# Nanobody substitutions against a Moraxellaceae methylenetetrahydrofolate reductase

Target, methylenetetrahydrofolate reductase from Moraxellaceae (possibly a single domain): ASITQFFYNADSYLYLRESLEKRGIDTVAQPLVAGIMPITNSSNLMRFADSCGADIPRYVRKQLADFGDDSKAIREFGFDVVYRLCERLIAEGVPAMHFYSMNKVEPNKRLIEALGLA

Starting nanobody, numbered sequentially along the chain: QVQLVESGGSLVQPGGSLRLSCAASGRTSDLYMEGWFRQAPGKEREFVAAIRVISGSKNYADSAKGRFTLSRDNTKNTVYLQMNSLKPDDTAVYYCAAGGIPGSVHRSRYYDYWGQGTQVTVSS

In silico complex, binder last:
């Protein structure tokens, strides 16, 4: 199985899966696992994205900047964003999701429970 | 796209109770936040209480904590504000609000949809 790097637009995953299938790769036999990154800290997220080349959508960047150091607002915003991403991926038949922990268990535990995956 | 209709505003005596309702219709599946703001004459609109639709997390202004309770009926797309131990200072027009973009629940600028308001008057 392959694990994608993280993203916040479900179409990025779907496009990649479609492209692999057009190249003859059987994504049922070799599952493409969606890599999911929680949003809990603005500067950390930007650093991770820069290091791996992940694209952070403009609306996410704008809202995080507007929250500043309001960590509760950032955590609640991040939960909403990633939940809806995962909800869409589940509806599109993603075979599995890998939740990046980044030294923090609680954001992923909360999300997994809310999605009904644990 | 989303319409909000408040009901339940009334005249009550100090110490009394009211339940406000906010029925949402339209593209309600895109909402992230639903809540209540209020505006007394000559004052700025202020946050009262809100719920984050996905997590169910509830947030209350300090003036509402312990007296007001927020609940949501997902099958009716309706949010309720149960207001107990009402005081004259609670007199205001109460506005239901909803946000289609996730943001801070305390700030009115993050709410895209607003109801017409319902008057609550607490007076002897």
């Amino acid at each position: 199985a392959s694990i994608t790097q993280f993203f916040y637009n479900a179409d990025s995953y779907l496009y990649l899966r479609e492209s692999l299938e057009k190249r003859g790769i059987d994504t049922v036999a070799q599952p493409l696992v969606a890599g999911i990154m929680p949003i809990t800290n603005s500067s950390n997220l930007m650093r991770f994205a820069d290091s791996c080349g992940a694209d952070i959508p403009r609306y996410v960047r704008k809202q995080l900047a507007d929250f500043g150091d309001d960590s509760k607002a950032i955590r609640e915003f991040g939960f909403d964003v990633v939940y809806r991403l995962c909800e869409r991926l589940i509806a599109e038949g993603v075979p599995a999701m890998h939740f990046y922990s980044m030294n923090k268990v609680e954001p992923n535990k909360r999300l997994i429970e809310a999605l009904g995956l644990a | 796209q989303v319409q909000l209709v408040e009901s339940g505003g009334s005249l009550v005596q100090p110490g009394g109770s009211l339940r406000l309702s906010c029925a949402a219709s339209g593209r309600t599946s895109d909402l992230y936040m639903e809540g209540w703001f209020r505006q007394a004459p000559g004052k700025e609109r202020e946050f009262v209480a809100a719920i984050r639709v996905i997590s169910g997390s509830k947030n209350y202004a300090d003036s509402a904590k312990g007296r007001f309770t927020l609940s949501r009926d997902n099958t009716k797309n309706t949010v309720y504000l149960q207001m107990n131990s009402l005081k004259p200072d609670d007199t205001a027009v109460y506005y239901c609000a909803a946000g289609g973009i996730p943001g801070s629940v305390h700030r009115s600028r993050y709410y895209d949809y607003w109801g017409q308001g319902t008057q609550v008057t607490v007076s002897s």

All structures and outcomes below came from computer prediction, and none was measured in an experiment.

## 1. S57->A

S57->A in CDR2 was predicted to be deleterious. The serine had only grazed target E76, whereas alanine rested against it. That added contact did not explain the decline, and the starting design was kept.

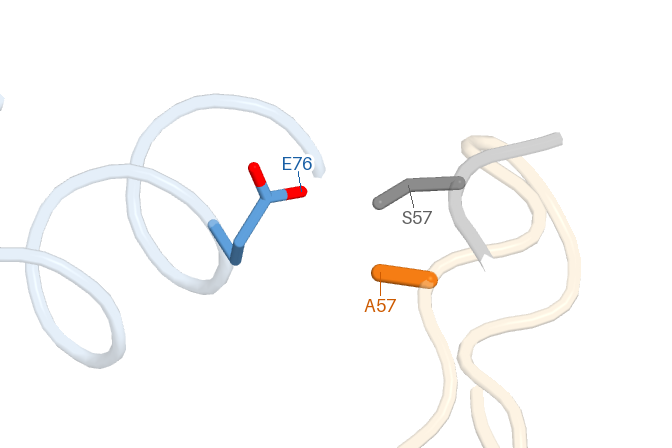
Binder S57->A near target E76, with the old side chain in gray, the new one in orange and target residues in blue. Dashes in these pictures mark polar contacts in a single prediction; the text goes by what most predictions agree on, which may be fewer bonds.

## 2. S55->K

S55->K, also in CDR2, was predicted to be severely damaging. Serine had lain against target F79, and the mutant could not be placed reliably on the target. A long, charged side chain was probably a poor replacement for a small one beside an aromatic ring.

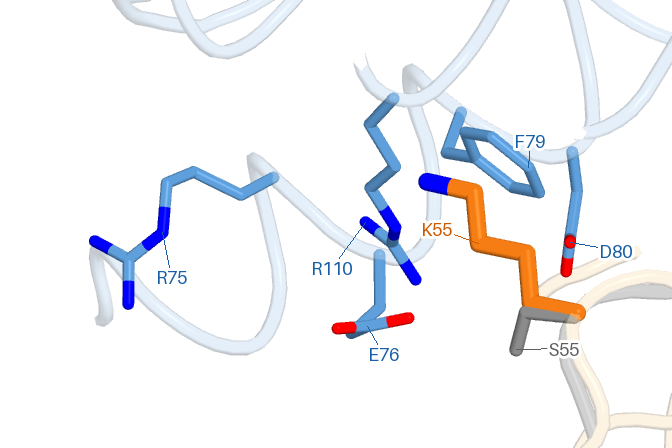
Binder S55->K, overlaid on the earlier design's pose, with target R75, E76, F79, D80 and R110.

## 3. R107->K

The CDR3 substitution R107->K was predicted to be beneficial, and this mutant became the best design so far. Neither arginine nor lysine touched the target consistently, so the contacts offered no explanation. Both are positively charged, and any effect on the loop's shape remained conjecture.

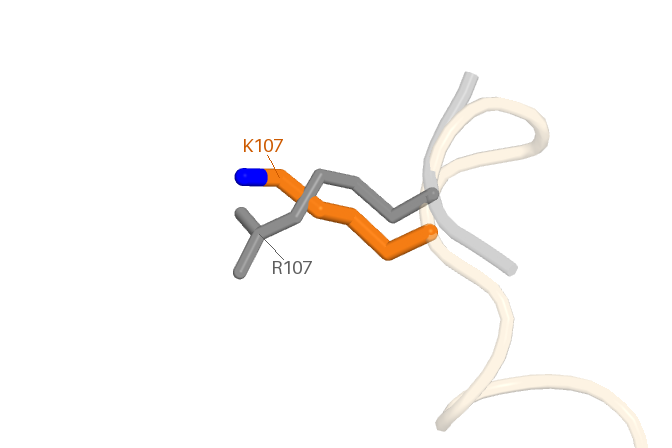
Binder R107->K, with no target residue near enough to be drawn.

## 4. P102->Y

For P102->Y in CDR3, the predicted effect was strongly deleterious. Proline had sat against target F77 and D80 while its backbone hydrogen-bonded to target Q63. With tyrosine, no dependable binding mode emerged. The compact proline ring may have both fitted this surface and restrained the loop, which a bulky tyrosine could not do.

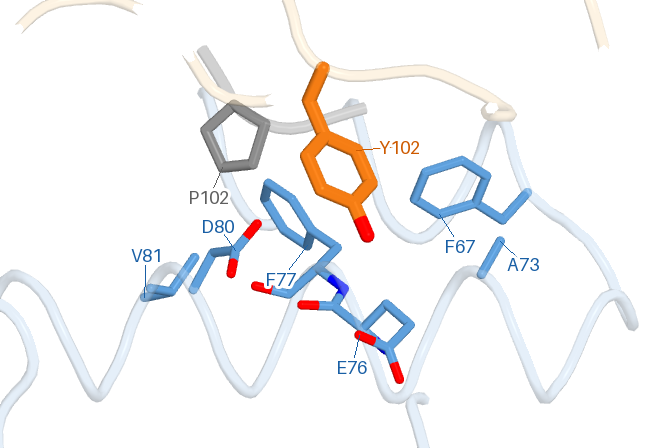
Binder P102->Y among target F67, A73, E76, F77, D80 and V81.

## 5. D30->L + R52->K + Y110->K

Together, D30->L + R52->K + Y110->K were predicted to be highly damaging. In CDR1, D30 had only brushed target R84. In CDR2, R52 had lain along target E76 and formed a salt bridge with target D80. In CDR3, Y110 had contacted target Q63 and F67 and hydrogen-bonded to target D66.

The mutant had no reliable placement. Lysine retains arginine's charge without its broad hydrogen-bonding group, and it lacks tyrosine's ring, but no single substitution could be blamed.

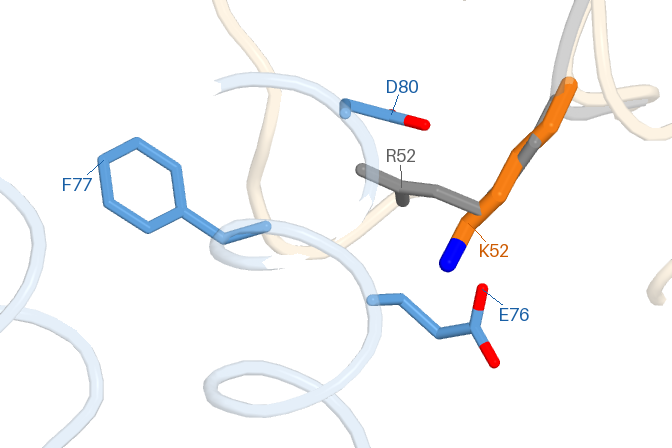
Binder R52->K, overlaid on the earlier design's pose, with target E76, F77 and D80.

## 6. D30->Y

D30->Y in CDR1 was predicted to be markedly deleterious. Like aspartate, tyrosine made only glancing contact with target R84, while over in CDR2, binder N59 lost its hydrogen bond to target K72. Removing a negative charge near the arginine may have contributed, though the local contacts did not account for so large a decline.

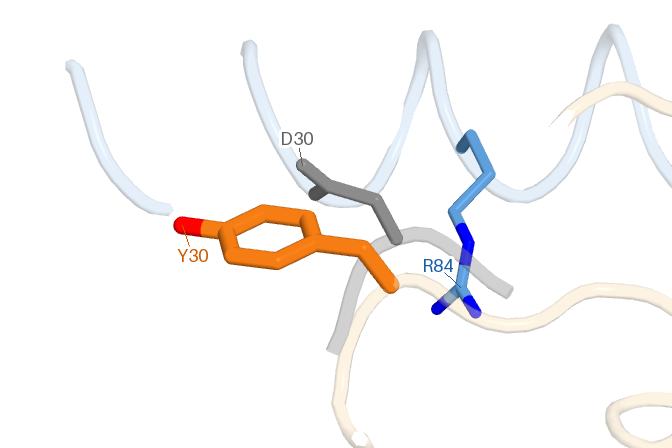
Binder D30->Y beside target R84.

## 7. K58->I + I101->R + G103->A

The combination K58->I + I101->R + G103->A was predicted to be damaging. In CDR2, isoleucine at 58 grazed target K72, where lysine had made no lasting contact. In CDR3, arginine at 101 gave up isoleucine's faint contacts with target Y59 and Q63. Alanine at 103 settled against target Q63, which glycine had only skimmed along with F67.

Binder P102 gained contact with target V81 but lost its contact with D80 and its backbone hydrogen bond to Q63. Target Q63 instead hydrogen-bonded to binder Y110 and the S104 backbone. The new interactions apparently did not make up for the lost ones, and R107->K remained the only substitution carried forward.

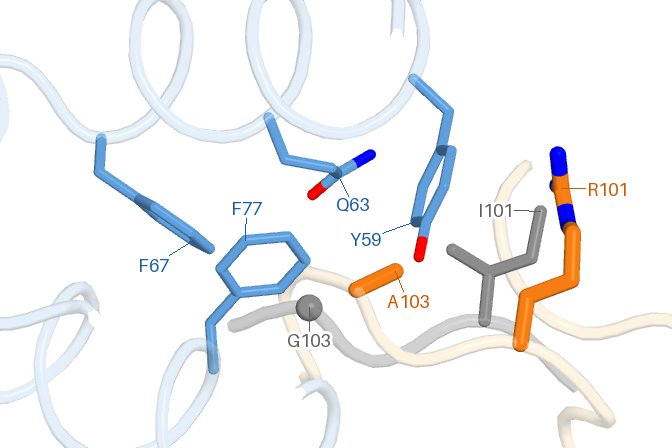
Binder G103->A and I101->R with target Y59, Q63, F67 and F77.

## 8. R52->L + I101->V + S104->R

A severely deleterious effect was predicted for R52->L + I101->V + S104->R. Before the change, R52 had touched target E76 and paired with D80, I101 had skimmed target Y59 and Q63, and S104 in CDR3 had rested on target F67. The mutant found no convincing position. Leucine could not form the salt bridge, and arginine may have crowded F67, but these effects were not separated.

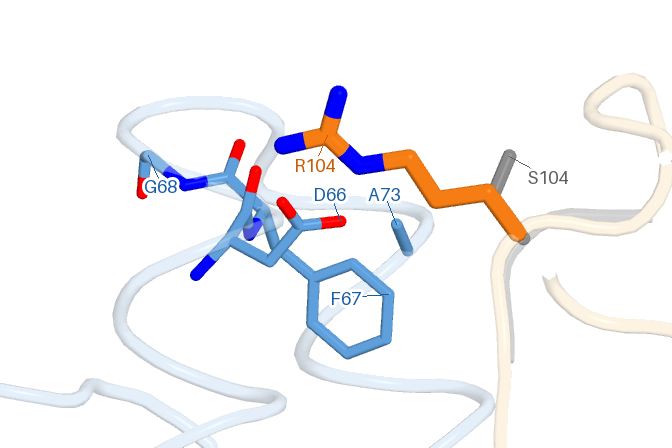
Binder S104->R, overlaid on the earlier design's pose, with target D66, F67, G68 and A73.

## 9. Y32->W

Y32->W in CDR1 was predicted to be very damaging. Tyrosine had lain against target D80 and R84, and with tryptophan the complex could not be modelled with confidence. The larger double ring may not have fitted against this face of the target helix.

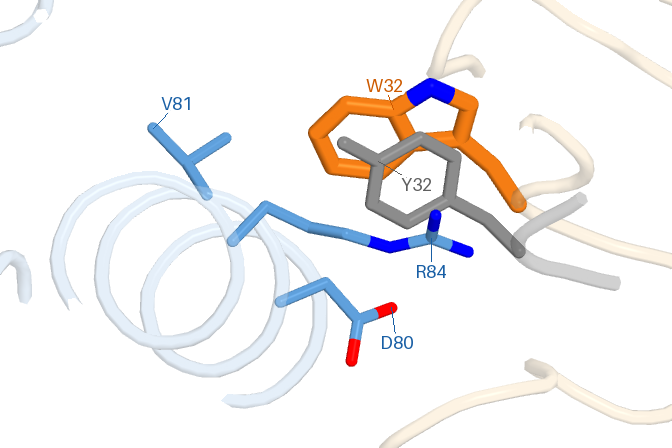
Binder Y32->W near target D80, V81 and R84.

## 10. Y32->L

Y32->L was predicted to be advantageous and was carried into the best design so far. Leucine kept the contacts with target D80 and R84, and the nanobody shifted on the target. Binder R52 gained a salt bridge with target E76, and binder S57 came to rest against that same glutamate. The backbone hydrogen bond to target R84 passed from binder L31 to D30, while binder I54 withdrew from target D80 and R84.

Taken with the tryptophan result, this suggested that a smaller nonpolar side chain at 32 let the loops seat more favorably.

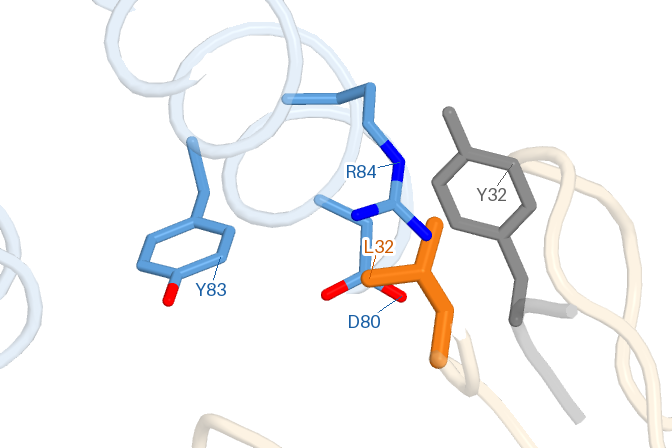
Binder Y32->L near target D80, Y83 and R84.

## 11. S57->A + S104->N + Y110->D

S57->A + S104->N + Y110->D was predicted to be beneficial, and all three substitutions joined the best design so far. Alanine at 57 stayed against target E76, and asparagine at 104 stayed against target F67. Aspartate at 110 preserved the hydrogen bond to target Q63 without the tyrosine's packing, suggesting that a short polar side chain sufficed there.

These largely unchanged contacts did not reveal the source of the gain. S57->A alone had been unfavorable in the starting design, so either its effect depended on context or the other substitutions outweighed it.

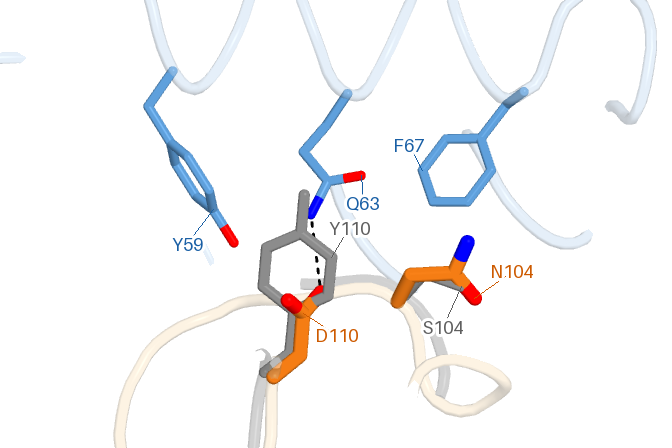
Binder S104->N and Y110->D with target Y59, Q63 and F67.

## 12. D30->G + N59->T + G103->M

Combining D30->G + N59->T + G103->M was predicted to be strongly deleterious. The D30 backbone had hydrogen-bonded to target R84, N59 in CDR2 had hydrogen-bonded to target K72 and E76, and G103 had lightly touched target Q63 and F77. No trustworthy complex was obtained. Glycine may have loosened CDR1, threonine may have fallen short of asparagine's partners, or methionine may have lacked room.

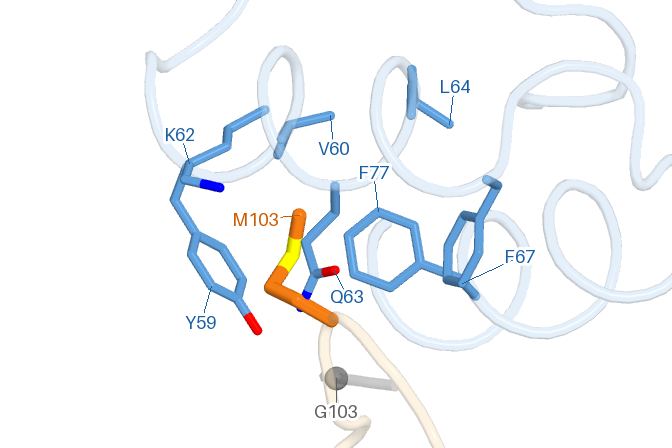
Binder G103->M, overlaid on the earlier design's pose, with target Y59, V60, K62, Q63, L64, F67 and F77.

## 13. R52->L

On its own, R52->L was predicted to be severely damaging. Arginine had run alongside target E76 and formed salt bridges with both E76 and D80, and the leucine mutant could not be positioned reliably. An uncharged side chain would leave these carboxylates without their partner, which pointed to R52 as an anchor of the interface.

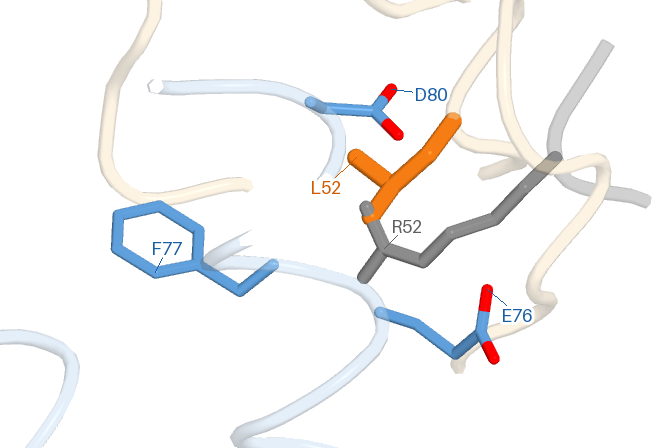
Binder R52->L facing target E76, F77 and D80.

## 14. L32->K + I54->L + D110->E

The predicted effect of L32->K + I54->L + D110->E was highly deleterious. L32 had rested against target D80 and R84, I54 in CDR2 against target F79 and Y83, and D110 had hydrogen-bonded to target Q63. The mutant adopted no credible binding mode. Lysine would bring a positive charge near R84, while the other substitutions altered branching and reach, but the cause could not be singled out.

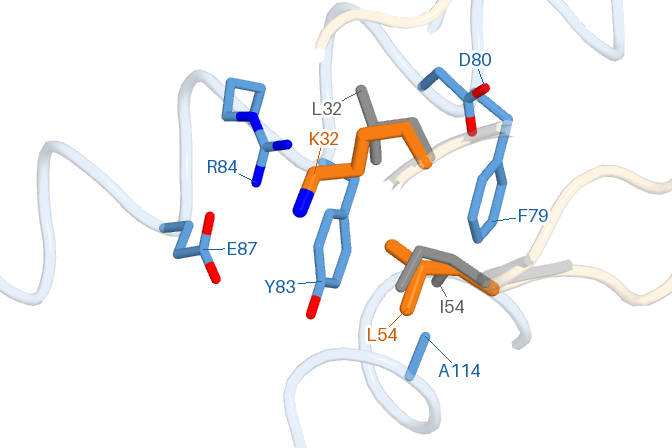
Binder I54->L and L32->K, overlaid on the earlier design's pose, with target F79, D80, Y83, R84, E87 and A114.

## 15. N104->G

N104->G was predicted to be neutral, and the best design so far retained asparagine. The asparagine had lain against target F67, whereas glycine only brushed F67 and Q63. Side-chain packing at this position therefore seemed to contribute little.

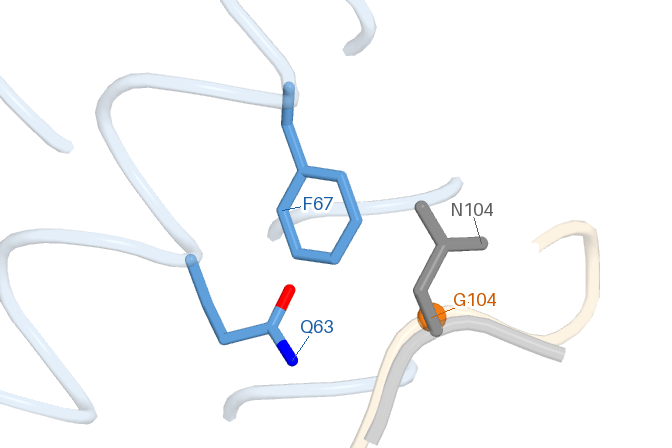
Binder N104->G near target Q63 and F67.

## The final design and what the target favors

The best design overall was mutant 11, carrying Y32->L + S57->A + S104->N + R107->K + Y110->D. It was predicted to be far better than the starting nanobody, although confidence in its modelled interface was only moderate.

Final sequence: QVQLVESGGSLVQPGGSLRLSCAASGRTSDLLMEGWFRQAPGKEREFVAAIRVISGAKNYADSAKGRFTLSRDNTKNTVYLQMNSLKPDDTAVYYCAAGGIPGNVHKSRDYDYWGQGTQVTVSS

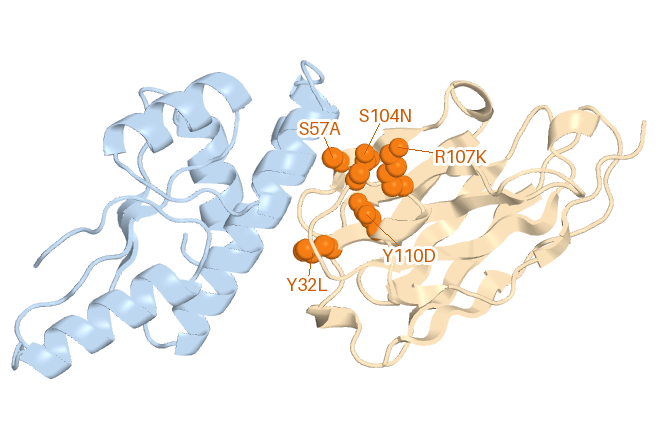
The whole final complex, with the target in pale blue, the binder in pale orange and side chains that differ from the start as orange spheres.

The predictions favored a binder that met the charged groups on the target's helices with suitable partners and covered the neighboring aromatic rings with compact side chains. Arginine at binder 52 bridged target E76 and D80, and proline at 102 fitted against target F77, D80 and V81. Leucine at 32, against target D80 and R84, did better than tyrosine, while small serine at 55 and nonpolar isoleucine at 54 covered target F79, with the isoleucine also reaching Y83.

Hydrogen bonds completed the modelled interface. Target R84 engaged the backbone of binder D30 and G100, target K72 engaged binder N59 and the K58 backbone, and target Q63 engaged binder D110. Binder N59 also bonded to target E76. Position 104 accepted asparagine or glycine, and lysine was preferred to arginine at 107 for reasons the contacts did not show.

The clearest things to avoid, according to the predictions, were replacing binder R52 with leucine and adding bulk through tyrosine at 30 or 102, tryptophan at 32, or lysine at 55.